# Reshaping a nanobody's interface with RlpA

The target was the bacterial endolytic peptidoglycan transglycosylase RlpA: MTMNIRKLSGLLLLFLLQSCGSAPSASLPISGPAVVSMQQGKASYYGTRHHGRKTASGERFNKNALTAAHRTLPFGSLVRVTNLANQQSIVVRINDRGPYAKGRIIDLSEQAARELNMIRAGVGNVKIEQLK

The starting nanobody, numbered sequentially along its chain, was: DVQLVESGGGLVQPGGSLRLSCAASGRTSSIFAMGWFRQAPGKEREFIGAILRKVGYTYYALSEKGRFTISRDNSKNTLYLQMNSLRPEDTAVYYCAAELITLSRDDSSYDYWGQGTLVTVSS

Predicted starting complex, target first:
């Protein structure tokens, strides 16, 4: 995964089938972690001011962890978040509730937003995919 | 409890490669993420990257993309760090660590640590 296509540097990684495989079935693989649900909408993030405060799950918010808030997904759910402006993605764990503003579907930790290059924008369009 | 044992460190010339291993044992099903850190002499411990145990997602510090690759053996509780194009500034003690709850770059969030393995990059 993420598979870390950017890790083709060096060596004979090209000997793996990444470049020689059949055309990928572009849009529907059920192999690997299955995608249970998908949403598109806006993401924002919360950061240093919230660090150390309890989240809805009872955990303390850590701005440097890859976590997020979602209105309904179970706590502990793993969610792949893709920034639709640049196609970068990360996986976060749901540990909080919200956001409740219309059109916003997820609030990311500060580190997760940084990984998606969303800090300066503050809000961005994302796709989120719950992983099994 | 979880025990972590690193191996594979040693002396290597600049431009060379080295693969570190971290064997995890004990209650390994409780591990959420495993990661690599390093500490050069006189410096603070630095996050390199980590992997989520369940789904195999890897997360790297932005500053060292491309030279280092984290992987694991699906049938073993072993984490790897492949280091390529090594430079003298990569000289450090490399640590394996595990978090039980989440994935973070903060070393204070990691619950279990190995003893470290020394990598020296020198001509």
């Amino acid at each position: 995964m993420t598979m870390n296509i950017r890790k083709l540097s060096g060596l004979l990684l090209l000997f793996l089938l990444q470049s020689c495989g059949s055309a990928p079935s572009a849009s529907l693989p059920i192999s690997g972690p299955a995608v249970v649900s998908m949403q598109q909408g806006k993401a924002s993030y919360y950061g240093t001011r919230h660090h150390g405060r309890k989240t809805a799950s009872g955990e303390r918010f850590n701005k440097n962890a890859l976590t997020a808030a979602h209105r309904t997904l179970p706590f502990g759910s793993l969610v792949r978040v893709t920034n639709l402006a640049n196609q970068q993605s990360i996986v976060v764990r749901i540990n909080d509730r919200g956001p409740y503003a219309k059109g916003r579907i997820i609030d990311l930790s500060e580190q997760a937003a940084r990984e998606l290059n969303m800090i300066r924008a503050g809000v961005g369009n994302v796709k989120i995919e719950q992983l099994k | 409890d979880v025990q972590l044992v690193e191996s594979g460190g040693g002396l290597v010339q600049p431009g060379g490669s080295l693969r570190l291993s971290c064997a995890a044992s004990g209650r390994t099903s409780s591990i959420f993420a495993m990661g690599w850190f390093r500490q050069a002499p006189g410096k603070e411990r630095e996050f390199i990257g980590a992997i989520l145990r369940k789904v195999g997602y890897t997360y790297y510090a932005l500053s060292e993309k491309g030279r280092f690759t984290i992987s694991r053996d699906n049938s073993k509780n072993t984490l790897y760090l492949q280091m390529n194009s090594l430079r003298p500034e990569d000289t450090a003690v490399y640590y394996c660590a595990a978090e039980l709850i989440t994935l973070s770059r903060d070393d204070s969030s990691y619950d279990y640590w190995g003893q470290g393995t020394l990598v020296t990059v020198s001509s």

All structures and effects on binding described here were predicted by computer, and none was measured.

## Tyr57 in CDR2 and position 102 in CDR3

The first mutant, Tyr57Ala, removed a binder ring that lay against Ile90 and Val91 on a strand of the target. By the score it was far inferior to the starting design, and no reliable binding pose emerged. Alanine's methyl group was probably too small to cover these hydrophobic residues.

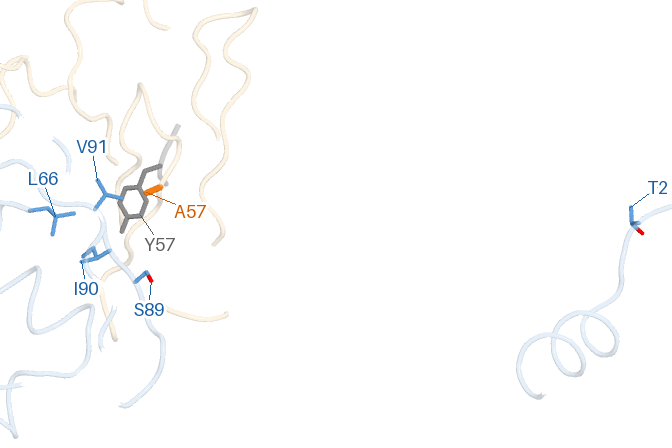
Tyr57Ala is shown with the old side chain in gray, the new one in orange and target residues, including Leu66, Ile90 and Val91, in blue. Throughout, dashed lines are the polar contacts of just the one model drawn; only those that persist from model to model count as bonds in the text.

In CDR3, Thr102Trp replaced a small side chain that hydrogen-bonded to the target's Arg93. This mutant was also far inferior by the score. Its placement on RlpA was uncertain, but the bulky indole may have crowded the site while giving up the polar contact.

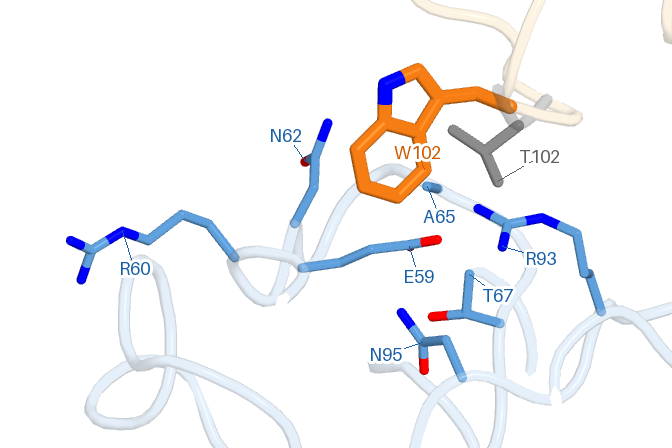
Thr102Trp is shown with target residues including Ala65, Thr67 and Arg93.

Tyr57Glu put a carboxylate where the ring had met the target's Ile90 and Val91. The score marked it as far inferior to the starting design. No dependable complex was predicted, plausibly because a charged group is costly to strip of water against a nonpolar surface.

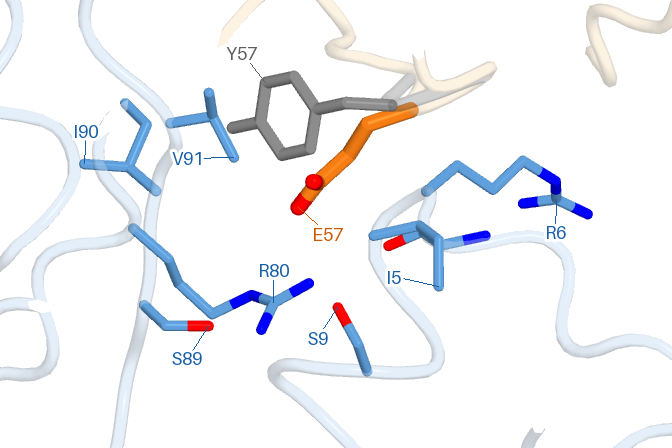
Tyr57Glu appears near the target's Arg80, Ser89, Ile90 and Val91.

Tyr57Ile offered the same target pair, Ile90 and Val91, a branched aliphatic side chain. It too proved far inferior by the score, and its pose was unresolved. Hydrophobicity alone seemed insufficient, since isoleucine lacks tyrosine's reach, flat face and hydroxyl.

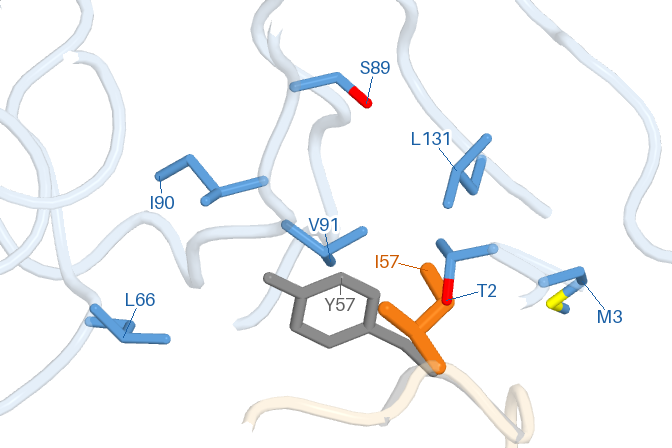
Tyr57Ile is laid onto the earlier design's pose, near the target's Leu66, Ile90 and Val91.

Thr102Asn exchanged the hydroxyl that bonded to the target's Arg93 for an amide. The mutant was superior by the score and became the running best. Asn102 kept a hydrogen bond to Arg93 and also rested against the target's Ala65, suggesting that a little more reach added packing without sacrificing polarity.

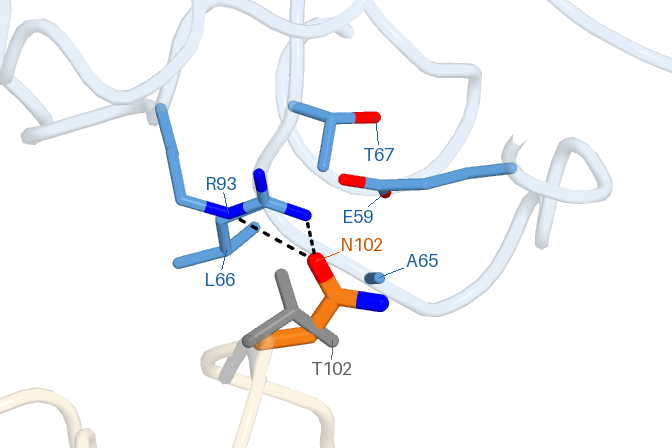
Thr102Asn is shown among the target's Glu59, Ala65, Leu66, Thr67 and Arg93.

With Asn102 carried forward, Tyr57Glu was tried again, replacing the ring beside the target's Ile90 and Val91. The result was far inferior to the running best by the score, again without a trustworthy pose. The gain in CDR3 apparently could not offset the loss of aromatic packing in CDR2.

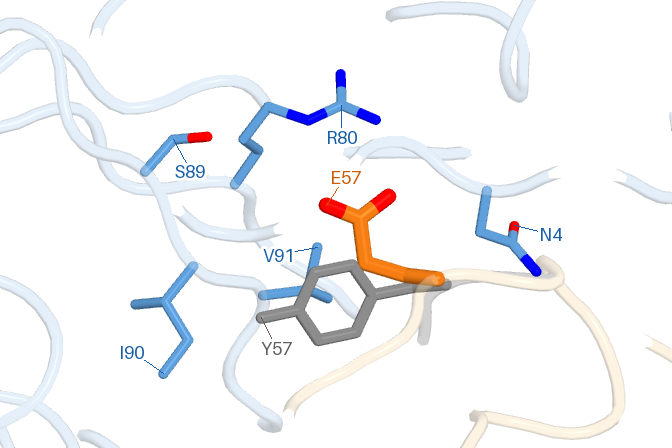
Tyr57Glu is drawn with the target's Asn4, Arg80, Ser89, Ile90 and Val91.

Asn102Phe placed a nonpolar ring where the amide had engaged the target's Ala65 and Arg93. By the score this was inferior, so Asn102 stayed. Phe102 lay against the target's Ala65 and Thr67 but made no hydrogen bond to Arg93, and the binder's Ser109 lost its bond to the target's Asn62. The extra packing probably did not repay these polar losses.

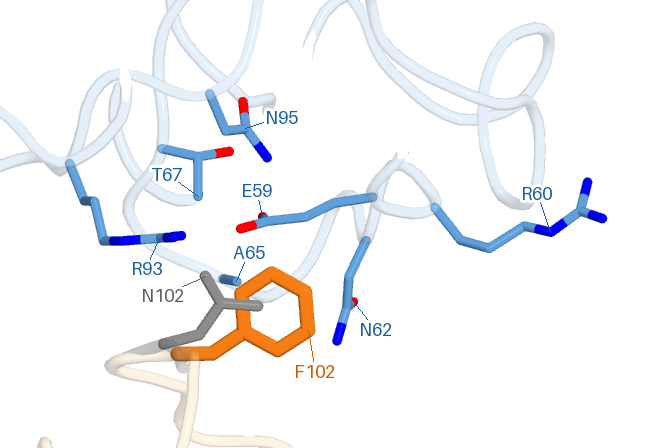
Asn102Phe is shown with target residues including Asn62, Ala65, Thr67 and Arg93.

## Contacts around the target's Gln111 and Glu115

Arg105Gly deleted a CDR3 side chain that leaned on Gln111 and formed a salt bridge with Glu115, both on a target helix. The score was essentially unchanged, and the substitution was not kept. Gly105 only grazed the target's Asn64. Arginine may have contributed little overall, as can happen when a salt bridge must compete with water and immobilize a long side chain.

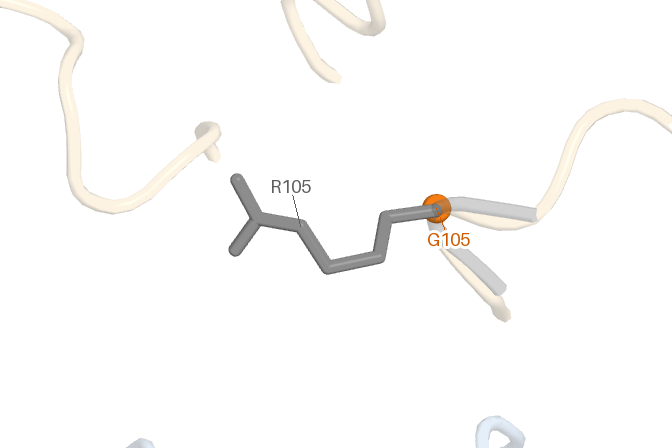
Arg105Gly is shown with the old binder laid onto the new pose and no target residue near enough to draw.

Back in CDR2, Tyr57Met swapped the ring on the target's Ile90 and Val91 for a flexible hydrophobic chain. It was far inferior by the score. Met57 retained only the Val91 contact, while the binder's Tyr59 left the target's Gln111 and Glu115 and bonded to the Val91 backbone. Together with the alanine, glutamate and isoleucine mutants, this suggested that the site needed tyrosine's broad, rigid shape.

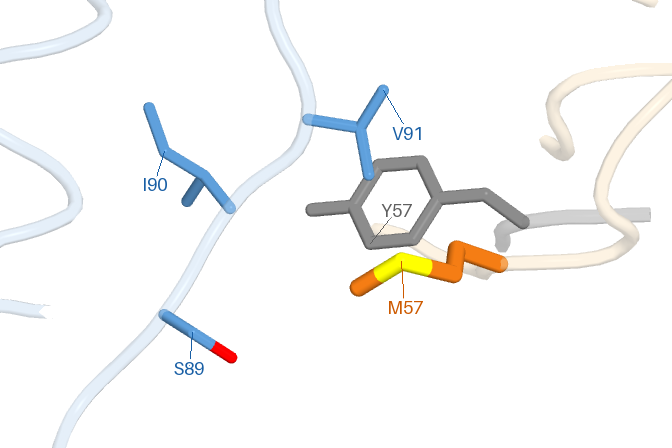
Tyr57Met appears beside the target's Ser89, Ile90 and Val91.

## CDR3 along the target's Asn62 to Leu66 loop and Arg93

Ser104Gly removed the small binder side chain that sat against the target's Ala65. The mutant came out far inferior by the score and could not be placed with confidence. Besides losing that contact, glycine may have loosened the backbone next to the binder's Leu103, which paired with the backbone of the target's Leu66.

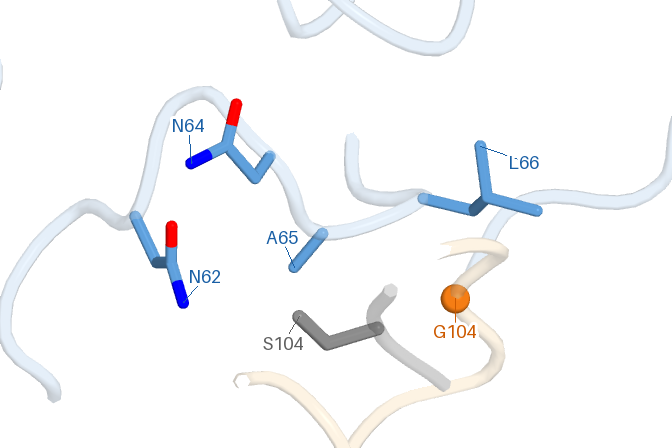
Ser104Gly is shown with the target's Asn62, Asn64, Ala65 and Leu66.

Ser104Val presented the target's Ala65 with a branched, nonpolar group in place of serine. It was likewise far inferior by the score. With no convincing pose, the reason remained uncertain, though valine may have been too wide for the space or missed serine's polarity.

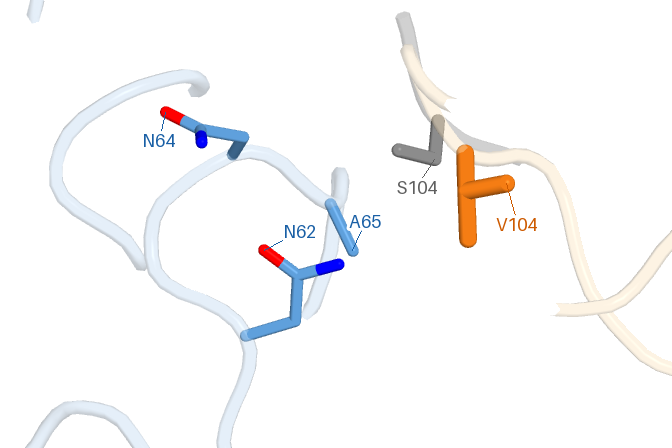
Ser104Val is drawn near the target's Asn62, Asn64 and Ala65.

Ser104Tyr kept a hydroxyl at the position facing the target's Ala65 but mounted it on a large ring. By the score, the mutant was far inferior. Tyr104 touched the target's Asn64 and Ala65, but the binder shifted, losing hydrogen bonds from its Tyr59 to the target's Gln111 and from its Ser109 to the target's Asn62. Making room for the ring seemed to disturb contacts elsewhere.

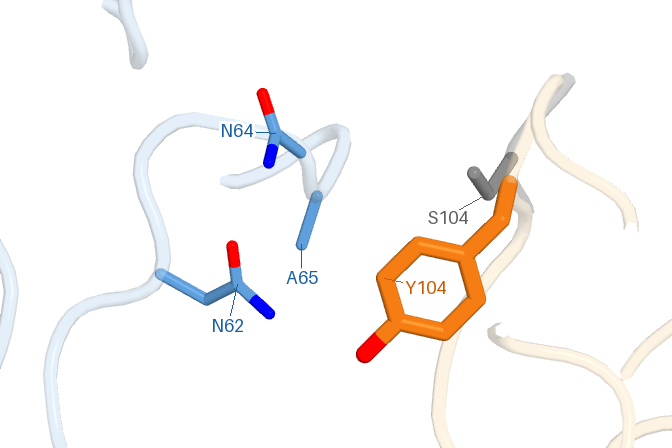
Ser104Tyr is shown near the target's Asn62, Asn64 and Ala65, with the old binder laid onto the new pose.

Asp106Glu lengthened an acidic side chain that rested on the target's Asn64. The mutant was about level with the running best by the score, and Asp106 was retained. Glu106 kept the contact and added a hydrogen bond to Asn64, while the binder's Tyr59 lost its bond to the target's Gln111. The two changes may have cancelled out.

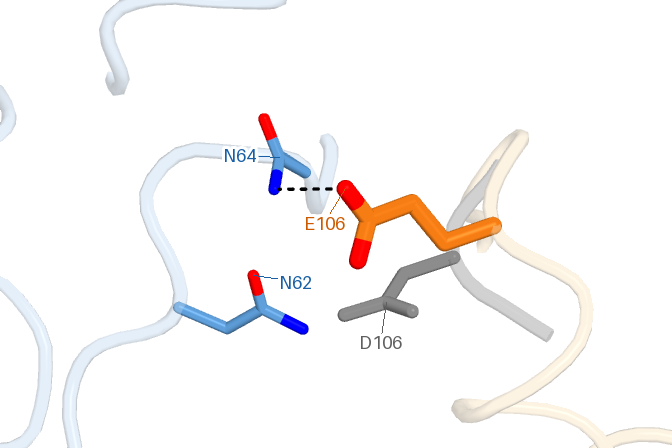
Asp106Glu appears with the target's Asn62 and Asn64.

Ile101Pro altered a binder residue whose backbone hydrogen-bonded to the target's Arg93. The score rated it far inferior, and the prediction gave no reliable arrangement of the two proteins. Proline restricts backbone angles and has no amide hydrogen, so it could have distorted the loop geometry that this bond required.

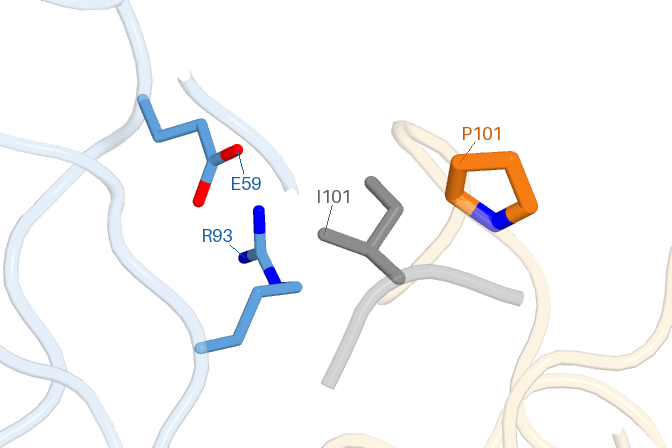
Ile101Pro is laid onto the earlier design's pose, beside the target's Glu59 and Arg93.

## CDR2 against the target's Leu78 and Val91

Leu52Ile moved the branch point of a hydrophobic side chain that touched the target's Leu78 and Val91. This mutant was far superior by the score, and Ile52 joined Asn102 in the running best. Ile52 contacted only Val91, while the binder's Arg105 regained a backbone hydrogen bond with the target's Asn64 that the starting design had also made. Branching nearer the backbone may have seated the binder better, although the contacts alone did not explain so large a gain.

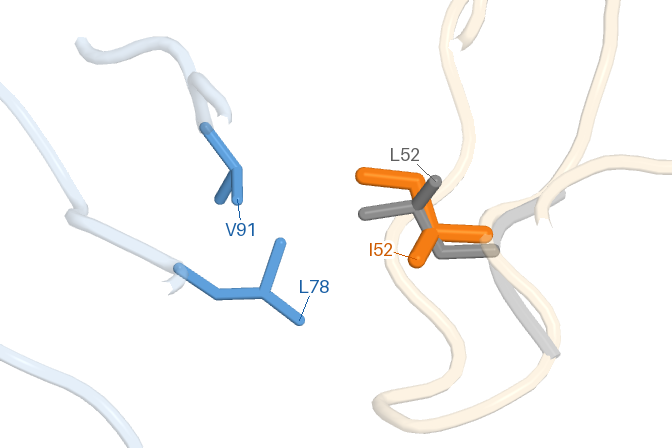
Leu52Ile is shown with the target's Leu78 and Val91.

## The target's helix and the adjoining loop

Tyr59Phe removed the hydroxyl from a binder residue that lay against the target's Leu66, Ile90 and Glu115 and hydrogen-bonded to Gln111 and Glu115. The score hardly moved, and Tyr59 stayed. Phe59 touched Leu66, Gln111 and Glu115 without those bonds. Elsewhere, the binder's Asp106 gained a hydrogen bond to the target's Asn64, and the binder's Arg105 lost its salt bridge. The ring appeared to matter more than the hydroxyl.

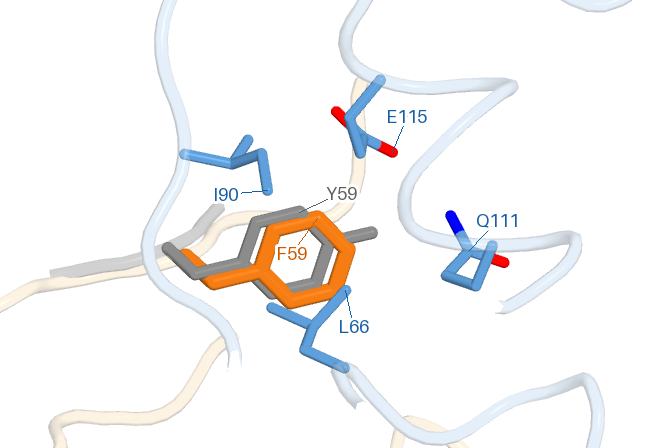
Tyr59Phe is drawn among the target's Leu66, Ile90, Gln111 and Glu115.

Arg105Tyr put a neutral aromatic residue in place of the arginine that touched the target's Gln111, paired with Glu115 and bonded through its backbone to Asn64. Superior by the score, it became the running best. Tyr105 preserved the backbone bond, lay across the target's Leu66, Gln111 and Glu115, and hydrogen-bonded to Glu115. Broader packing probably offered more than the charge, consistent with glycine's neutral result.

The binder also shifted. Its Tyr57 left the target's Ile90, reached Pro33 and hydrogen-bonded to Arg80, while its Tyr59 traded a bond to the target's Gln111 for one to the Val91 backbone. Its Lys54 lost contact with the target's Leu78. Some of the benefit may have come from this rearrangement.

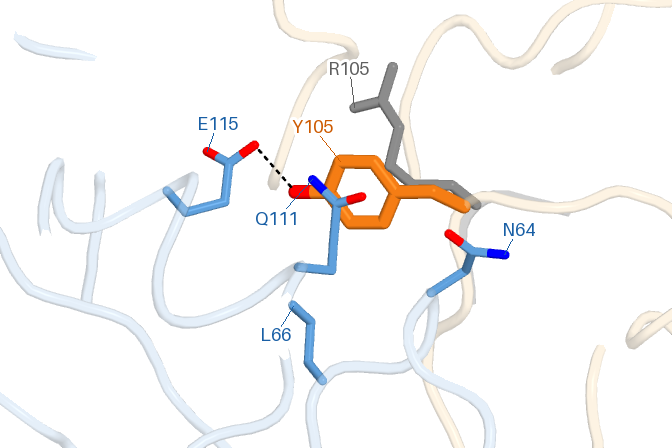
Arg105Tyr is shown with the target's Asn64, Leu66, Gln111 and Glu115.

With Tyr105 now beside it, the serine touching the target's Ala65 was again replaced in Ser104Tyr. The mutant was far inferior by the score and was discarded. Tyr104 met the target's Asn62 and Ala65, the pose moved, and the binder's Asp106 lost its hydrogen bond to Asn62. The site still seemed too tight for a ring.

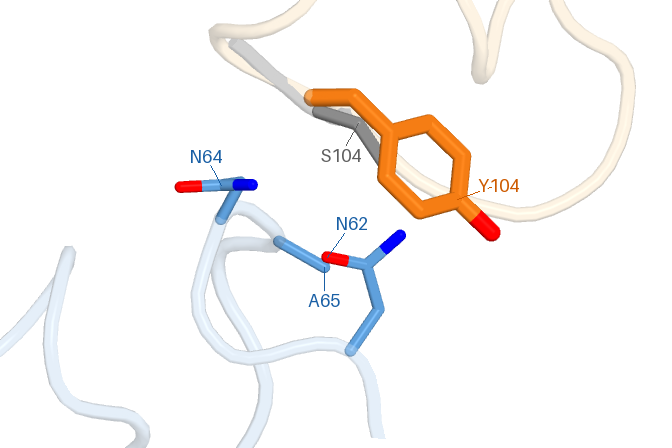
Ser104Tyr appears beside the target's Asn62, Asn64 and Ala65.

## The interface as a whole

The best design carried Leu52Ile, Thr102Asn and Arg105Tyr. It was far superior to the starting nanobody by the score, and its interface was predicted with confidence.

Its sequence was: DVQLVESGGGLVQPGGSLRLSCAASGRTSSIFAMGWFRQAPGKEREFIGAIIRKVGYTYYALSEKGRFTISRDNSKNTLYLQMNSLRPEDTAVYYCAAELINLSYDDSSYDYWGQGTLVTVSS

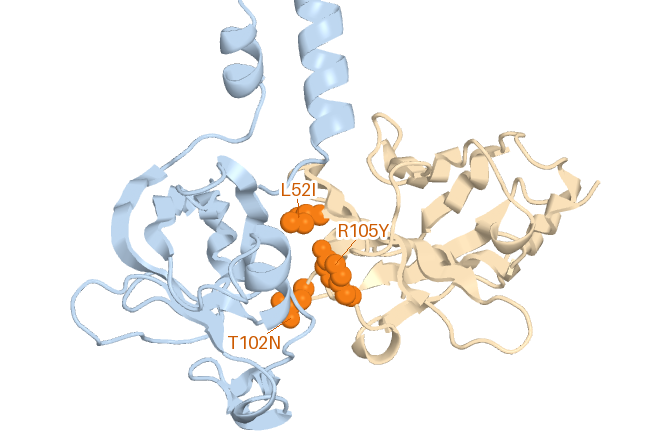
The whole final complex is shown with the target in pale blue, the binder in pale orange and the side chains that differ from the start as orange spheres.

In CDR2, the predictions favored well-shaped hydrophobic cover for the patch around the target's Val91: isoleucine at binder position 52, tyrosine at 57 and an aromatic ring at 59. The binder's Phe32 and Val55 covered the target's Leu78, but were never varied.

In CDR3, they favored a compact polar residue at 102, with asparagine the best tried, to reach the target's Arg93 and Ala65. They also favored serine at 104 and tyrosine at 105, where a ring could span the target's Leu66 and its helix. Backbone hydrogen bonds from binder positions 101, 103 and 105 supported the modelled interface, and either acidic residue served at 106.

The changes to avoid, by these predictions, were nonaromatic replacements for Tyr57, proline at 101, large rings at 102, and either removing or enlarging the side chain of Ser104.